The target was a small secreted protein from an unclassified Monosporascus, and the sequence may be one domain of it.

Target sequence: MYIKNLLFPLTLGLLMIGAAAMEPLFNITAISARYGNSRIECWQLDSSFDVSTQPGIAGGGVARLGDVSDITYNVIPAQSDGGWHTAPRNQWVAALSGLAYITVPGDESNGLYATSGDILFVADTANVSRRGHRSQYPGLTETVVLQIPTRHGEVPCHTVLHQGPCNANDVALTRGLGI

Starting minibinder sequence: MTRAERIAENLKRWIEENRAEVESSPSFNTPRMIEIREKILAGKPVSDRDISYFLEVLAKYNSKAVKEILEKA

Computed backbone of the complex, before any changes:
Amino acid sequence: MYIKNLLFPLTLGLLMIGAAAMEPLFNITAISARYGNSRIECWQLDSSFDVSTQPGIAGGGVARLGDVSDITYNVIPAQSDGGWHTAPRNQWVAALSGLAYITVPGDESNGLYATSGDILFVADTANVSRRGHRSQYPGLTETVVLQIPTRHGEVPCHTVLHQGPCNANDVALTRGLGI
Amino acid sequence: MTRAERIAENLKRWIEENRAEVESSPSFNTPRMIEIREKILAGKPVSDRDISYFLEVLAKYNSKAVKEILEKA
Repeated sequence: MYIKNLLFPLTLGLLMIGAAAMEPLFNITAISARYGNSRIECWQLDSSFDVSTQPGIAGGGVARLGDVSDITYNVIPAQSDGGWHTAPRNQWVAALSGLAYITVPGDESNGLYATSGDILFVADTANVSRRGHRSQYPGLTETVVLQIPTRHGEVPCHTVLHQGPCNANDVALTRGLGI
Repeated sequence: MTRAERIAENLKRWIEENRAEVESSPSFNTPRMIEIREKILAGKPVSDRDISYFLEVLAKYNSKAVKEILEKA
């Protein structure tokens, strides 16, 4: 039995974990823009996970992403460089496999790696960012992502936890995983 | 050596240098990860898919390590 996600502190395995603190936080890395420049940030979304009651996945976590449109399935060659670009729309990006490395101007040494199971929000559209971000795909296999624009360009409500990508601790508490 | 082989060698070094964390982390101790780690440590052939899978797991745990491993390859 492992209780790491619940008790934050490593020292107290006694706490009754039951249904307490059942609101797993939904923290994601995002690409935003400020003063015309793209930034990588860690966001805590206002929406958190609920417990699913859907047959087949009951008891699992569900987070609602809102209305979306025109989802694309993208297969990107290994070891390619997508170059600098702004987001075409405010959109979720869900990584299904492979490895993406994303950087922003002025901080190219502290980029974001996105890989299978990750979801990001990308909001550095041309009207708010001059140069956008750079996408590279340095893995040995193809990278597969879904691009999921919000229906009306909505940006999910959030609090910025810090600059730079979410770290393992930011995300692990949500799902109780060191994944 | 190929780039894949250089990445595998860099992963071997990273595993050896971080043994305590690797052995205690659930993500590195799934059956698939144990098989991949054992191949890497033994110097056995490792497929591109297995190397990429390791990098995907490592990126969630320690993205700085992934950057260093890839840059040195």

Every structure and outcome described here reflects a computational prediction of the interface rather than a laboratory measurement.

In the first variant, replacing binder Ser52 with Gln appeared to boost predicted binding greatly. The serine, in the binder's third helix, had rested against target Thr141 and formed a hydrogen bond with it. Glutamine still lay against Thr141, but its hydrogen bond went to the backbone of target Leu140, and binder Arg3 also came into contact with target Gln79. The longer side chain probably let the amide reach a backbone partner that serine could not. The variant with Gln52 became the incumbent, the best design so far and the basis for further replacements.

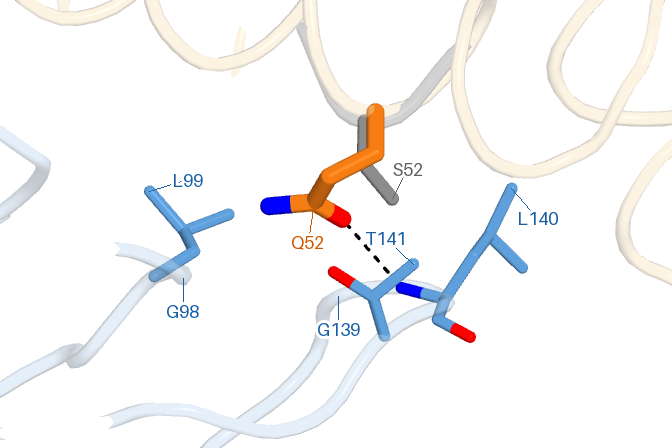
Binder Ser52 to Gln near target Leu140 and Thr141, with the old side chain in gray, the new one in orange and the target's residues in blue. The close-ups each come from a single predicted structure, whose polar contacts are dashed; some don't hold up in repeat predictions, and the text doesn't count them.

The computed verdict on binder Asp48 to Lys was essentially no change. Aspartate, also in the third helix, had lain against target Leu140, whereas lysine only grazed it. Elsewhere, binder Arg3 gained a hydrogen bond to target Gln79. Leucine offers no charge for either side chain to pair with, which may explain why reversing the charge mattered so little. The incumbent kept Asp48.

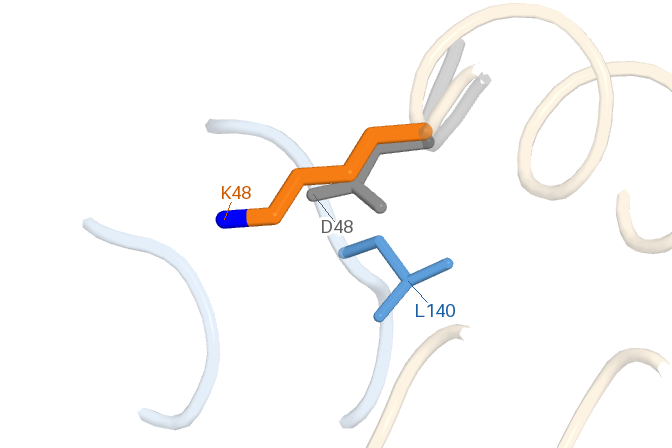
Binder Asp48 to Lys, shown with target Leu140.

With binder Lys67 changed to Met, predicted affinity for the target went down. From the fourth helix, the lysine had leaned on target Tyr113 and donated a hydrogen bond to the backbone of target Ser109. Methionine touched target Tyr101, Ser109 and Tyr113, but had no amino group to donate that bond. Its wider contact apparently did not make up for removing a charged, polar group beside this loop. Lys67 was retained.

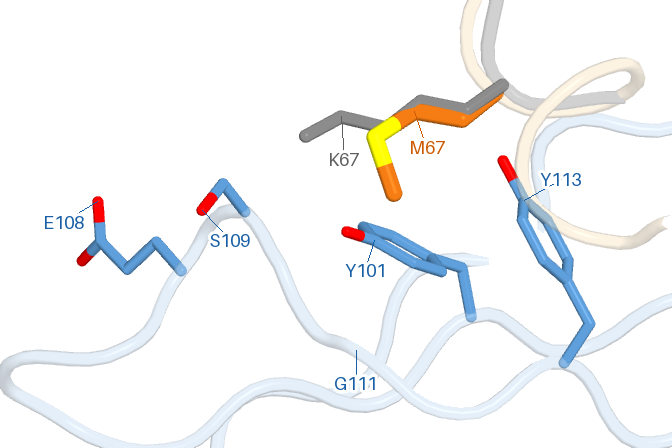
Binder Lys67 to Met, shown with target Tyr101, Ser109 and Tyr113.

The model suggested that binder Val66 to Leu enhanced recognition of the target. Valine, in the fourth helix, had reached only target Tyr113. Leucine, longer by one carbon, kept that contact and extended to target Leu99, bridging an aromatic ring on a strand and an aliphatic side chain on a loop. Binder Glu56 lost its contact and backbone hydrogen bond with target Gly98, but the better hydrophobic fit seemed to outweigh this. The new incumbent carried both Gln52 and Leu66.

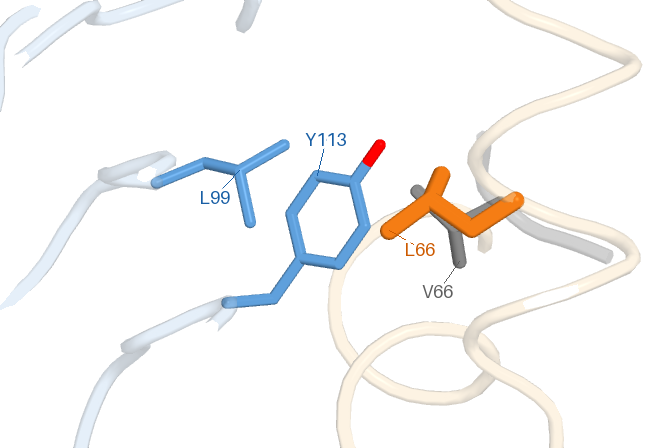
Binder Val66 to Leu, shown with target Leu99 and Tyr113.

Binder Leu66 to Gln registered a large drop in predicted affinity. Glutamine stayed against target Tyr113 but gave up target Leu99. Binder Glu56 recovered its contact and hydrogen bond with target Gly98 while losing its hydrogen bond to target Thr115, and binder Ser63 lost a contact it had made with Tyr113. Glutamine is close to leucine in size, so the likely fault was polarity: an amide is costly to shield from water among nonpolar groups. Leu66 stayed.

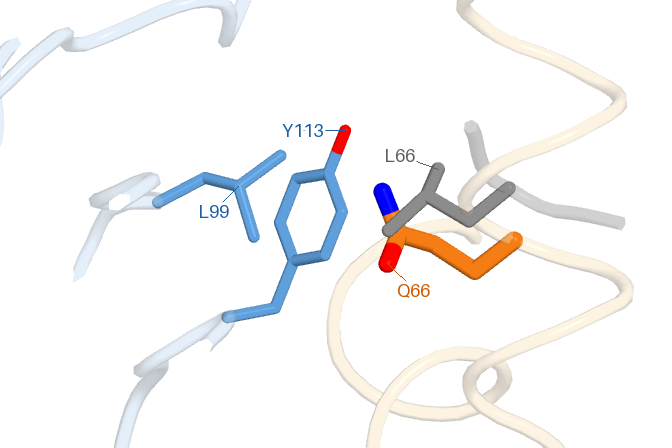
Binder Leu66 to Gln, shown with target Leu99 and Tyr113.

The sequence containing binder Asp48 to Lys, now tried alongside Leu66, was predicted to bind about as tightly as the incumbent. Once again, lysine merely brushed target Leu140, where aspartate had made fuller contact. The same result in both backgrounds suggested that this position contributed little through its charge, and Asp48 remained.

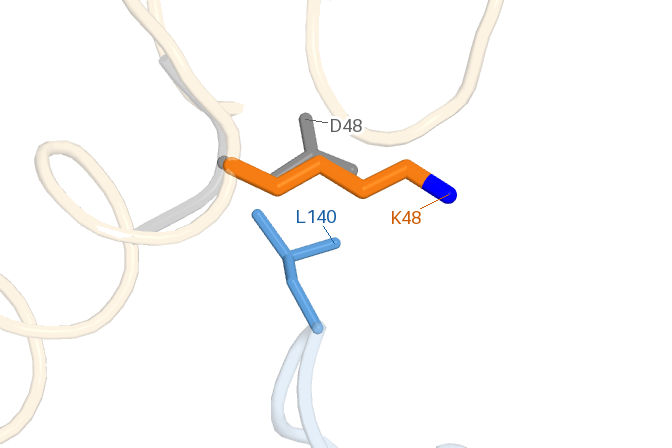
Binder Asp48 to Lys in the Leu66 background, shown with target Leu140.

Binder Glu21 to Leu appeared neutral in the predictions. This position lay in the first helix, and neither side chain made a lasting contact with the target. A hydrophobic group generally helps an interface only when it has a surface to cover, and this leucine found none on the target. The replacement was not carried forward.

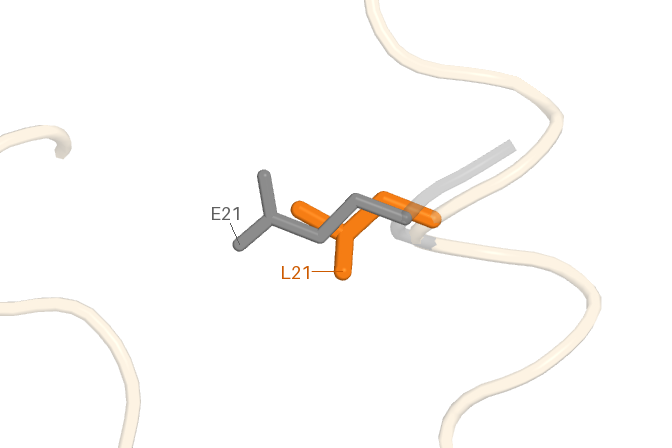
Binder Glu21 to Leu, with no target residue close enough to be drawn.

For binder Ser63 to Pro, the predicted result was no appreciable change in binding. Proline lay against target Tyr113, as serine had. Binder Ala59 gained contact with the same tyrosine, while binder Lys67 lost its hydrogen bond to the backbone of target Ser109. Proline is compact and often tolerated near the start of a helix, as here in the fourth. The result also suggested that losing the Lys67 bond could be offset, so that loss might not wholly explain the earlier Met67 outcome. The incumbent kept Ser63.

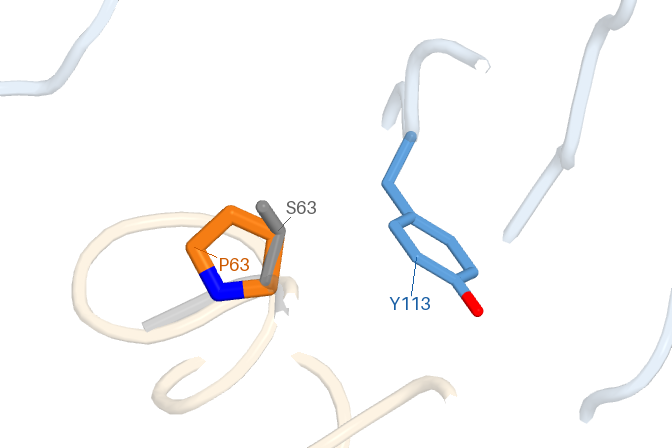
Binder Ser63 to Pro, shown with target Tyr113.

When binder Ser63 was changed to Met, computed affinity fell. Methionine also touched target Tyr113, and no contacts were gained or lost elsewhere, so the contacts did not explain the decline. Since serine and proline had performed alike, one possibility was that the site suited a compact residue better than a long, flexible one. The variant was set aside.

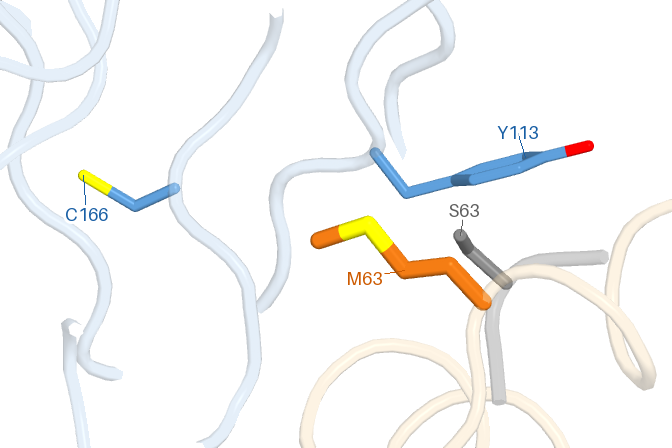
Binder Ser63 to Met, shown with target Tyr113 and Cys166.

Modelling indicated that binder Ser24 to Ala had little effect on recognition of the target. Neither residue, at this position in the first helix, was in sustained contact with the target. Alanine generally favors a helix more than serine does, but any such benefit did not show in the outcome. Ser24 was left in place.

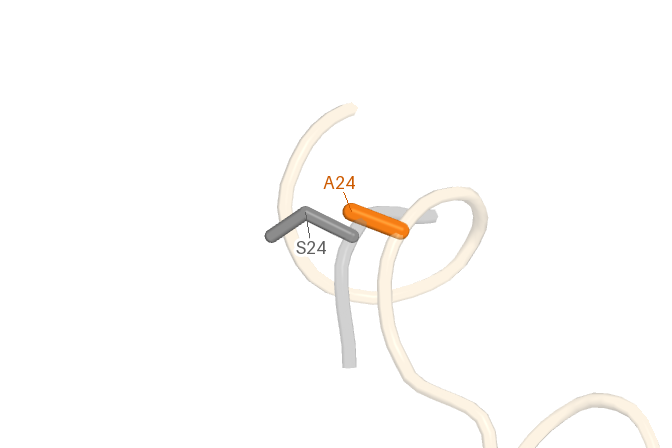
Binder Ser24 to Ala, with no target residue near enough to be shown.

Binder Leu55 to Ala was marked by lower predicted affinity. The leucine, in the third helix, had only skimmed target Leu99, and alanine made no persistent target contact. Binder Ala59 gained contact with target Tyr113 and binder Lys67 with target Tyr101, without rescuing the variant. So light a contact was an incomplete explanation for the loss. Leucine may also have filled space at the edge of the hydrophobic patch or supported the binder's own helices. Leu55 was kept.

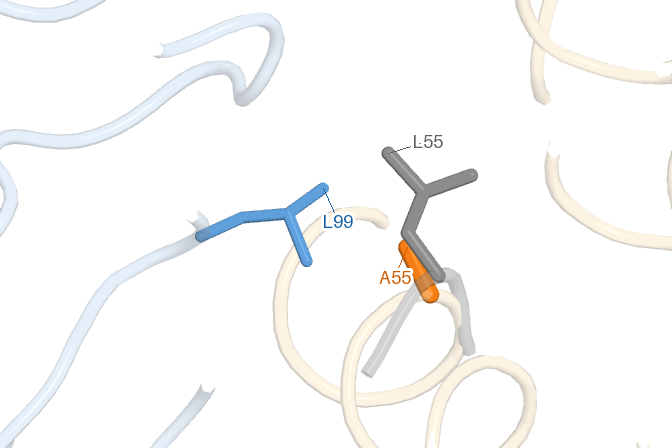
Binder Leu55 to Ala, shown with target Leu99.

The sequence containing binder Ile7 to Glu was expected to bind the target more loosely. Isoleucine had reached from the first helix to target Leu140, but glutamate made no stable contact with the target. Binder Ala4 also lost Leu140, binder Arg3 shifted its packing from target Gln79 to Leu140, and binder Lys67 settled against target Ser109. A carboxylate is a poor neighbor for leucine, and it probably disrupted the nonpolar cradle around that target residue. The incumbent retained Ile7.

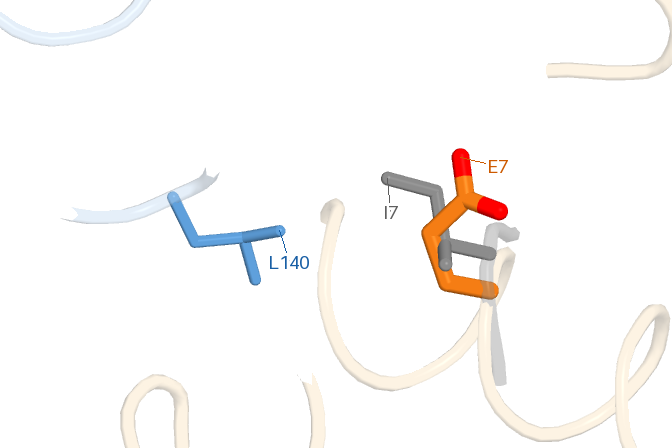
Binder Ile7 to Glu, shown with target Leu140.

Binder Tyr61 to Arg appeared to leave predicted binding about where it was. Both side chains, late in the third helix, made only glancing contact with Ala168 in a helix of the target. That an aromatic ring could give way to a positive charge with so little effect suggested a peripheral position. Tyr61 stayed.

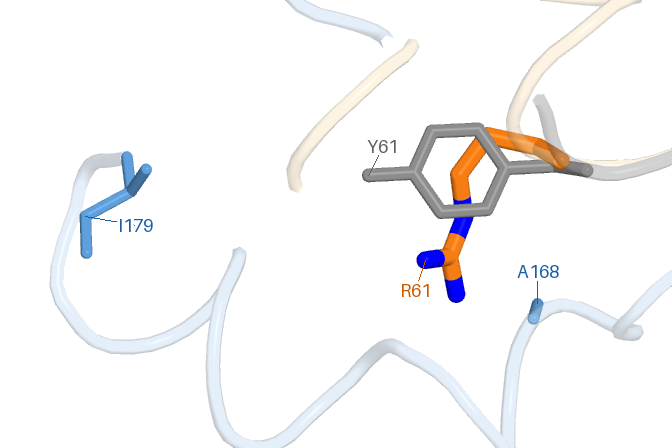
Binder Tyr61 to Arg, shown with target Ala168 and Ile179.

The computed verdict on binder Gln52 to Ser, which restored the starting residue, was a large loss. Glutamine's hydrogen bond to the backbone of target Leu140 disappeared, and serine made only faint contact with Leu140 and target Thr141. Binder Lys60 also came close to target Arg175, an unfavorable approach of like charges. This reversal mirrored the first variant and supported the inference that glutamine's reach mattered, even with Leu66 present. Gln52 was preserved.

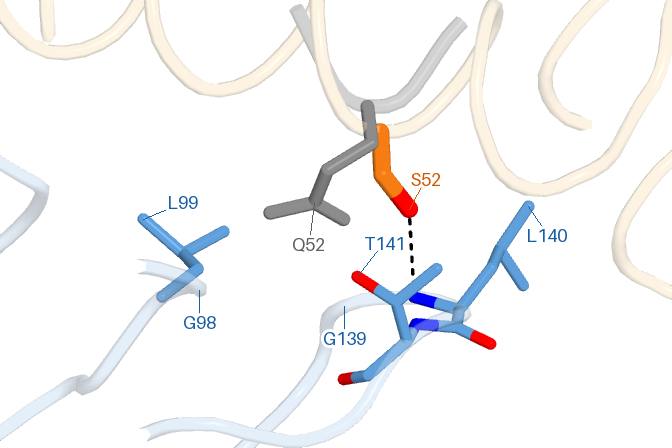
Binder Gln52 to Ser, shown with target Leu140 and Thr141.

Under the replacement of binder Ala4 with Ser, modelled affinity held roughly steady. Alanine, in the first helix, had sat against target Leu140, and serine touched it more lightly. A small hydroxyl group seemed tolerable here, unlike the charge introduced at binder position 7, perhaps because position 4 lay nearer the rim of the contact. The incumbent kept Ala4.

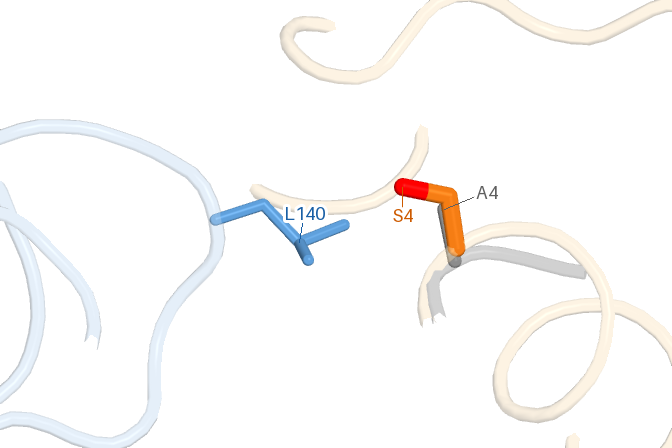
Binder Ala4 to Ser, shown with target Leu140.

The model suggested that binder Leu66 to Trp severely hindered recognition of the target. Tryptophan retained the contacts with target Leu99 and Tyr113 and added target Thr115. Binder Glu56 regained a hydrogen bond to the backbone of target Gly98, while binder Lys67 lost its bond to target Ser109. The contacts alone did not account for so large a decline, but the bulky, rigid indole may have forced the binder to sit differently. Together with the valine and glutamine results, this pointed to a site selective for both size and nonpolar character. Leu66 remained.

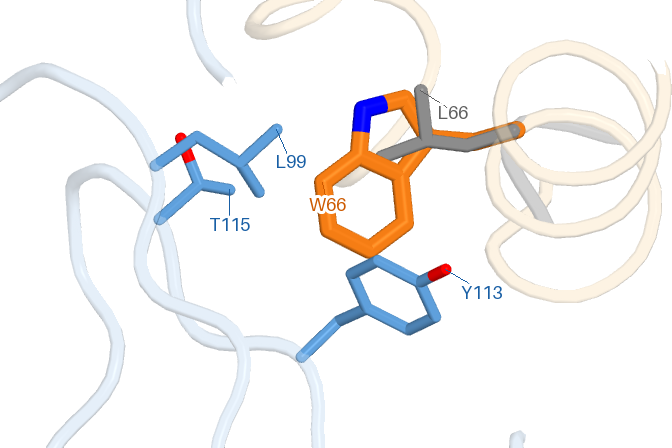
Binder Leu66 to Trp, with the old binder laid onto the new pose, shown with target Leu99, Tyr113 and Thr115.

Binder Arg3 to Lys registered no real shift in predicted affinity. Arginine, early in the first helix, had lain against target Gln79 and formed a hydrogen bond with the backbone of target Pro138. Lysine kept the Gln79 contact and the positive charge but lacked the bond. That bond was evidently dispensable, possibly because water could take its place at the edge of the interface. Arg3 was retained.

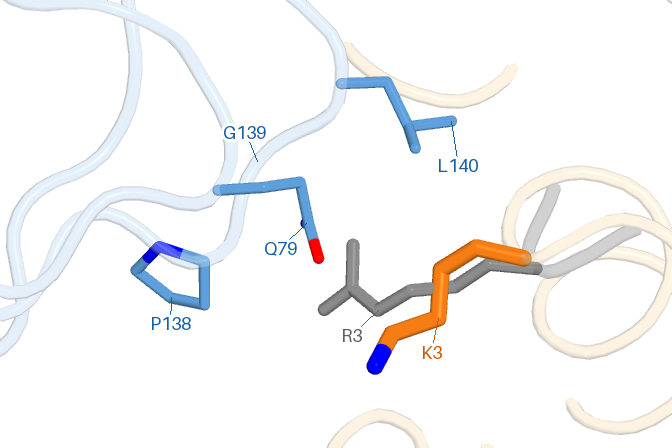
Binder Arg3 to Lys, shown with target Gln79 and Pro138.

The sequence containing binder Tyr61 to Val was predicted to bind with much the same tightness as the incumbent. The shorter valine lost even the marginal contact that tyrosine had made with target Ala168. As with arginine, the outcome implied that this position added little to the interface, and the replacement was not adopted.

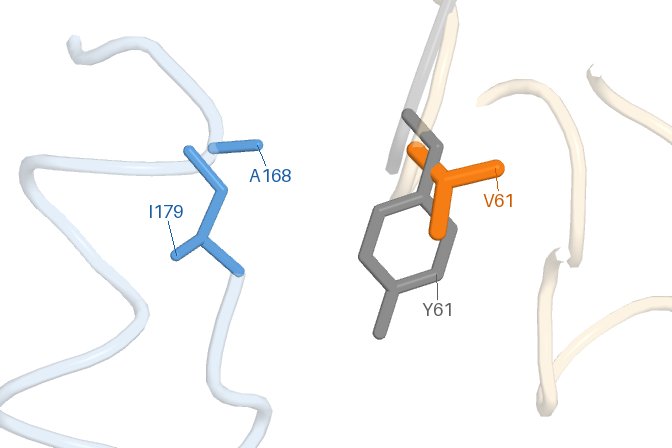
Binder Tyr61 to Val, shown with target Ala168 and Ile179.

The best design overall carried Ser52 to Gln and Val66 to Leu. Its interface was modelled with confidence, and it was predicted to bind far better than the starting design.

Final minibinder sequence: MTRAERIAENLKRWIEENRAEVESSPSFNTPRMIEIREKILAGKPVSDRDIQYFLEVLAKYNSKALKEILEKA

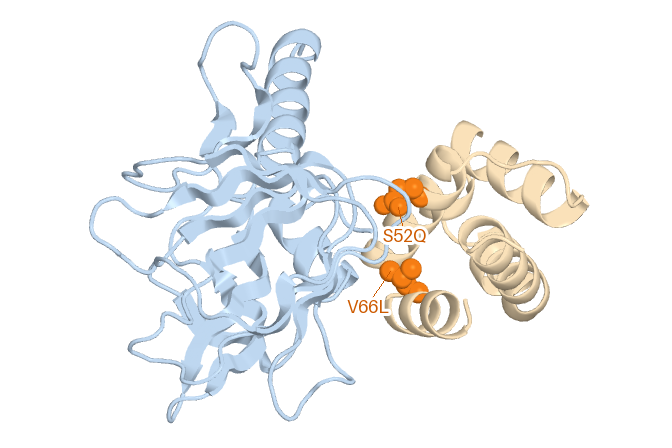
The whole final complex, with the target in pale blue, the binder in pale orange and the side chains that differ from the start as orange spheres.

The predictions favored a binder that engaged two main patches of this target. At the loop bearing target Leu140 and Thr141, they favored glutamine at binder position 52, long enough to hydrogen bond with the backbone, and nonpolar isoleucine at position 7 against the leucine side chain. At target Leu99 and Tyr113, they favored a medium-sized aliphatic residue at binder position 66, where leucine outperformed valine, glutamine and tryptophan. Nearby, they preferred leucine to alanine at binder position 55, compact serine or proline to methionine at 63, and lysine to methionine at 67.

Between the patches, binder Glu56 formed hydrogen bonds with target Thr115 and Ser116, and binder Lys60 bonded to the Ser116 backbone and made a salt bridge with target Asp118. Binder Ile51, Ala59 and Leu70 lay against target Leu140, Thr115 and Pro138, respectively. None of these binder residues was varied, so their importance remained untested. Binder positions 3, 4, 21, 24, 48 and 61 tolerated the replacements tried, without a predicted gain.

The changes to avoid, according to the predictions, were shortening binder residues 52 or 55, putting a negative charge at 7 or a polar amide at 66, and adding bulk at 63 or 66 merely to touch more of the target.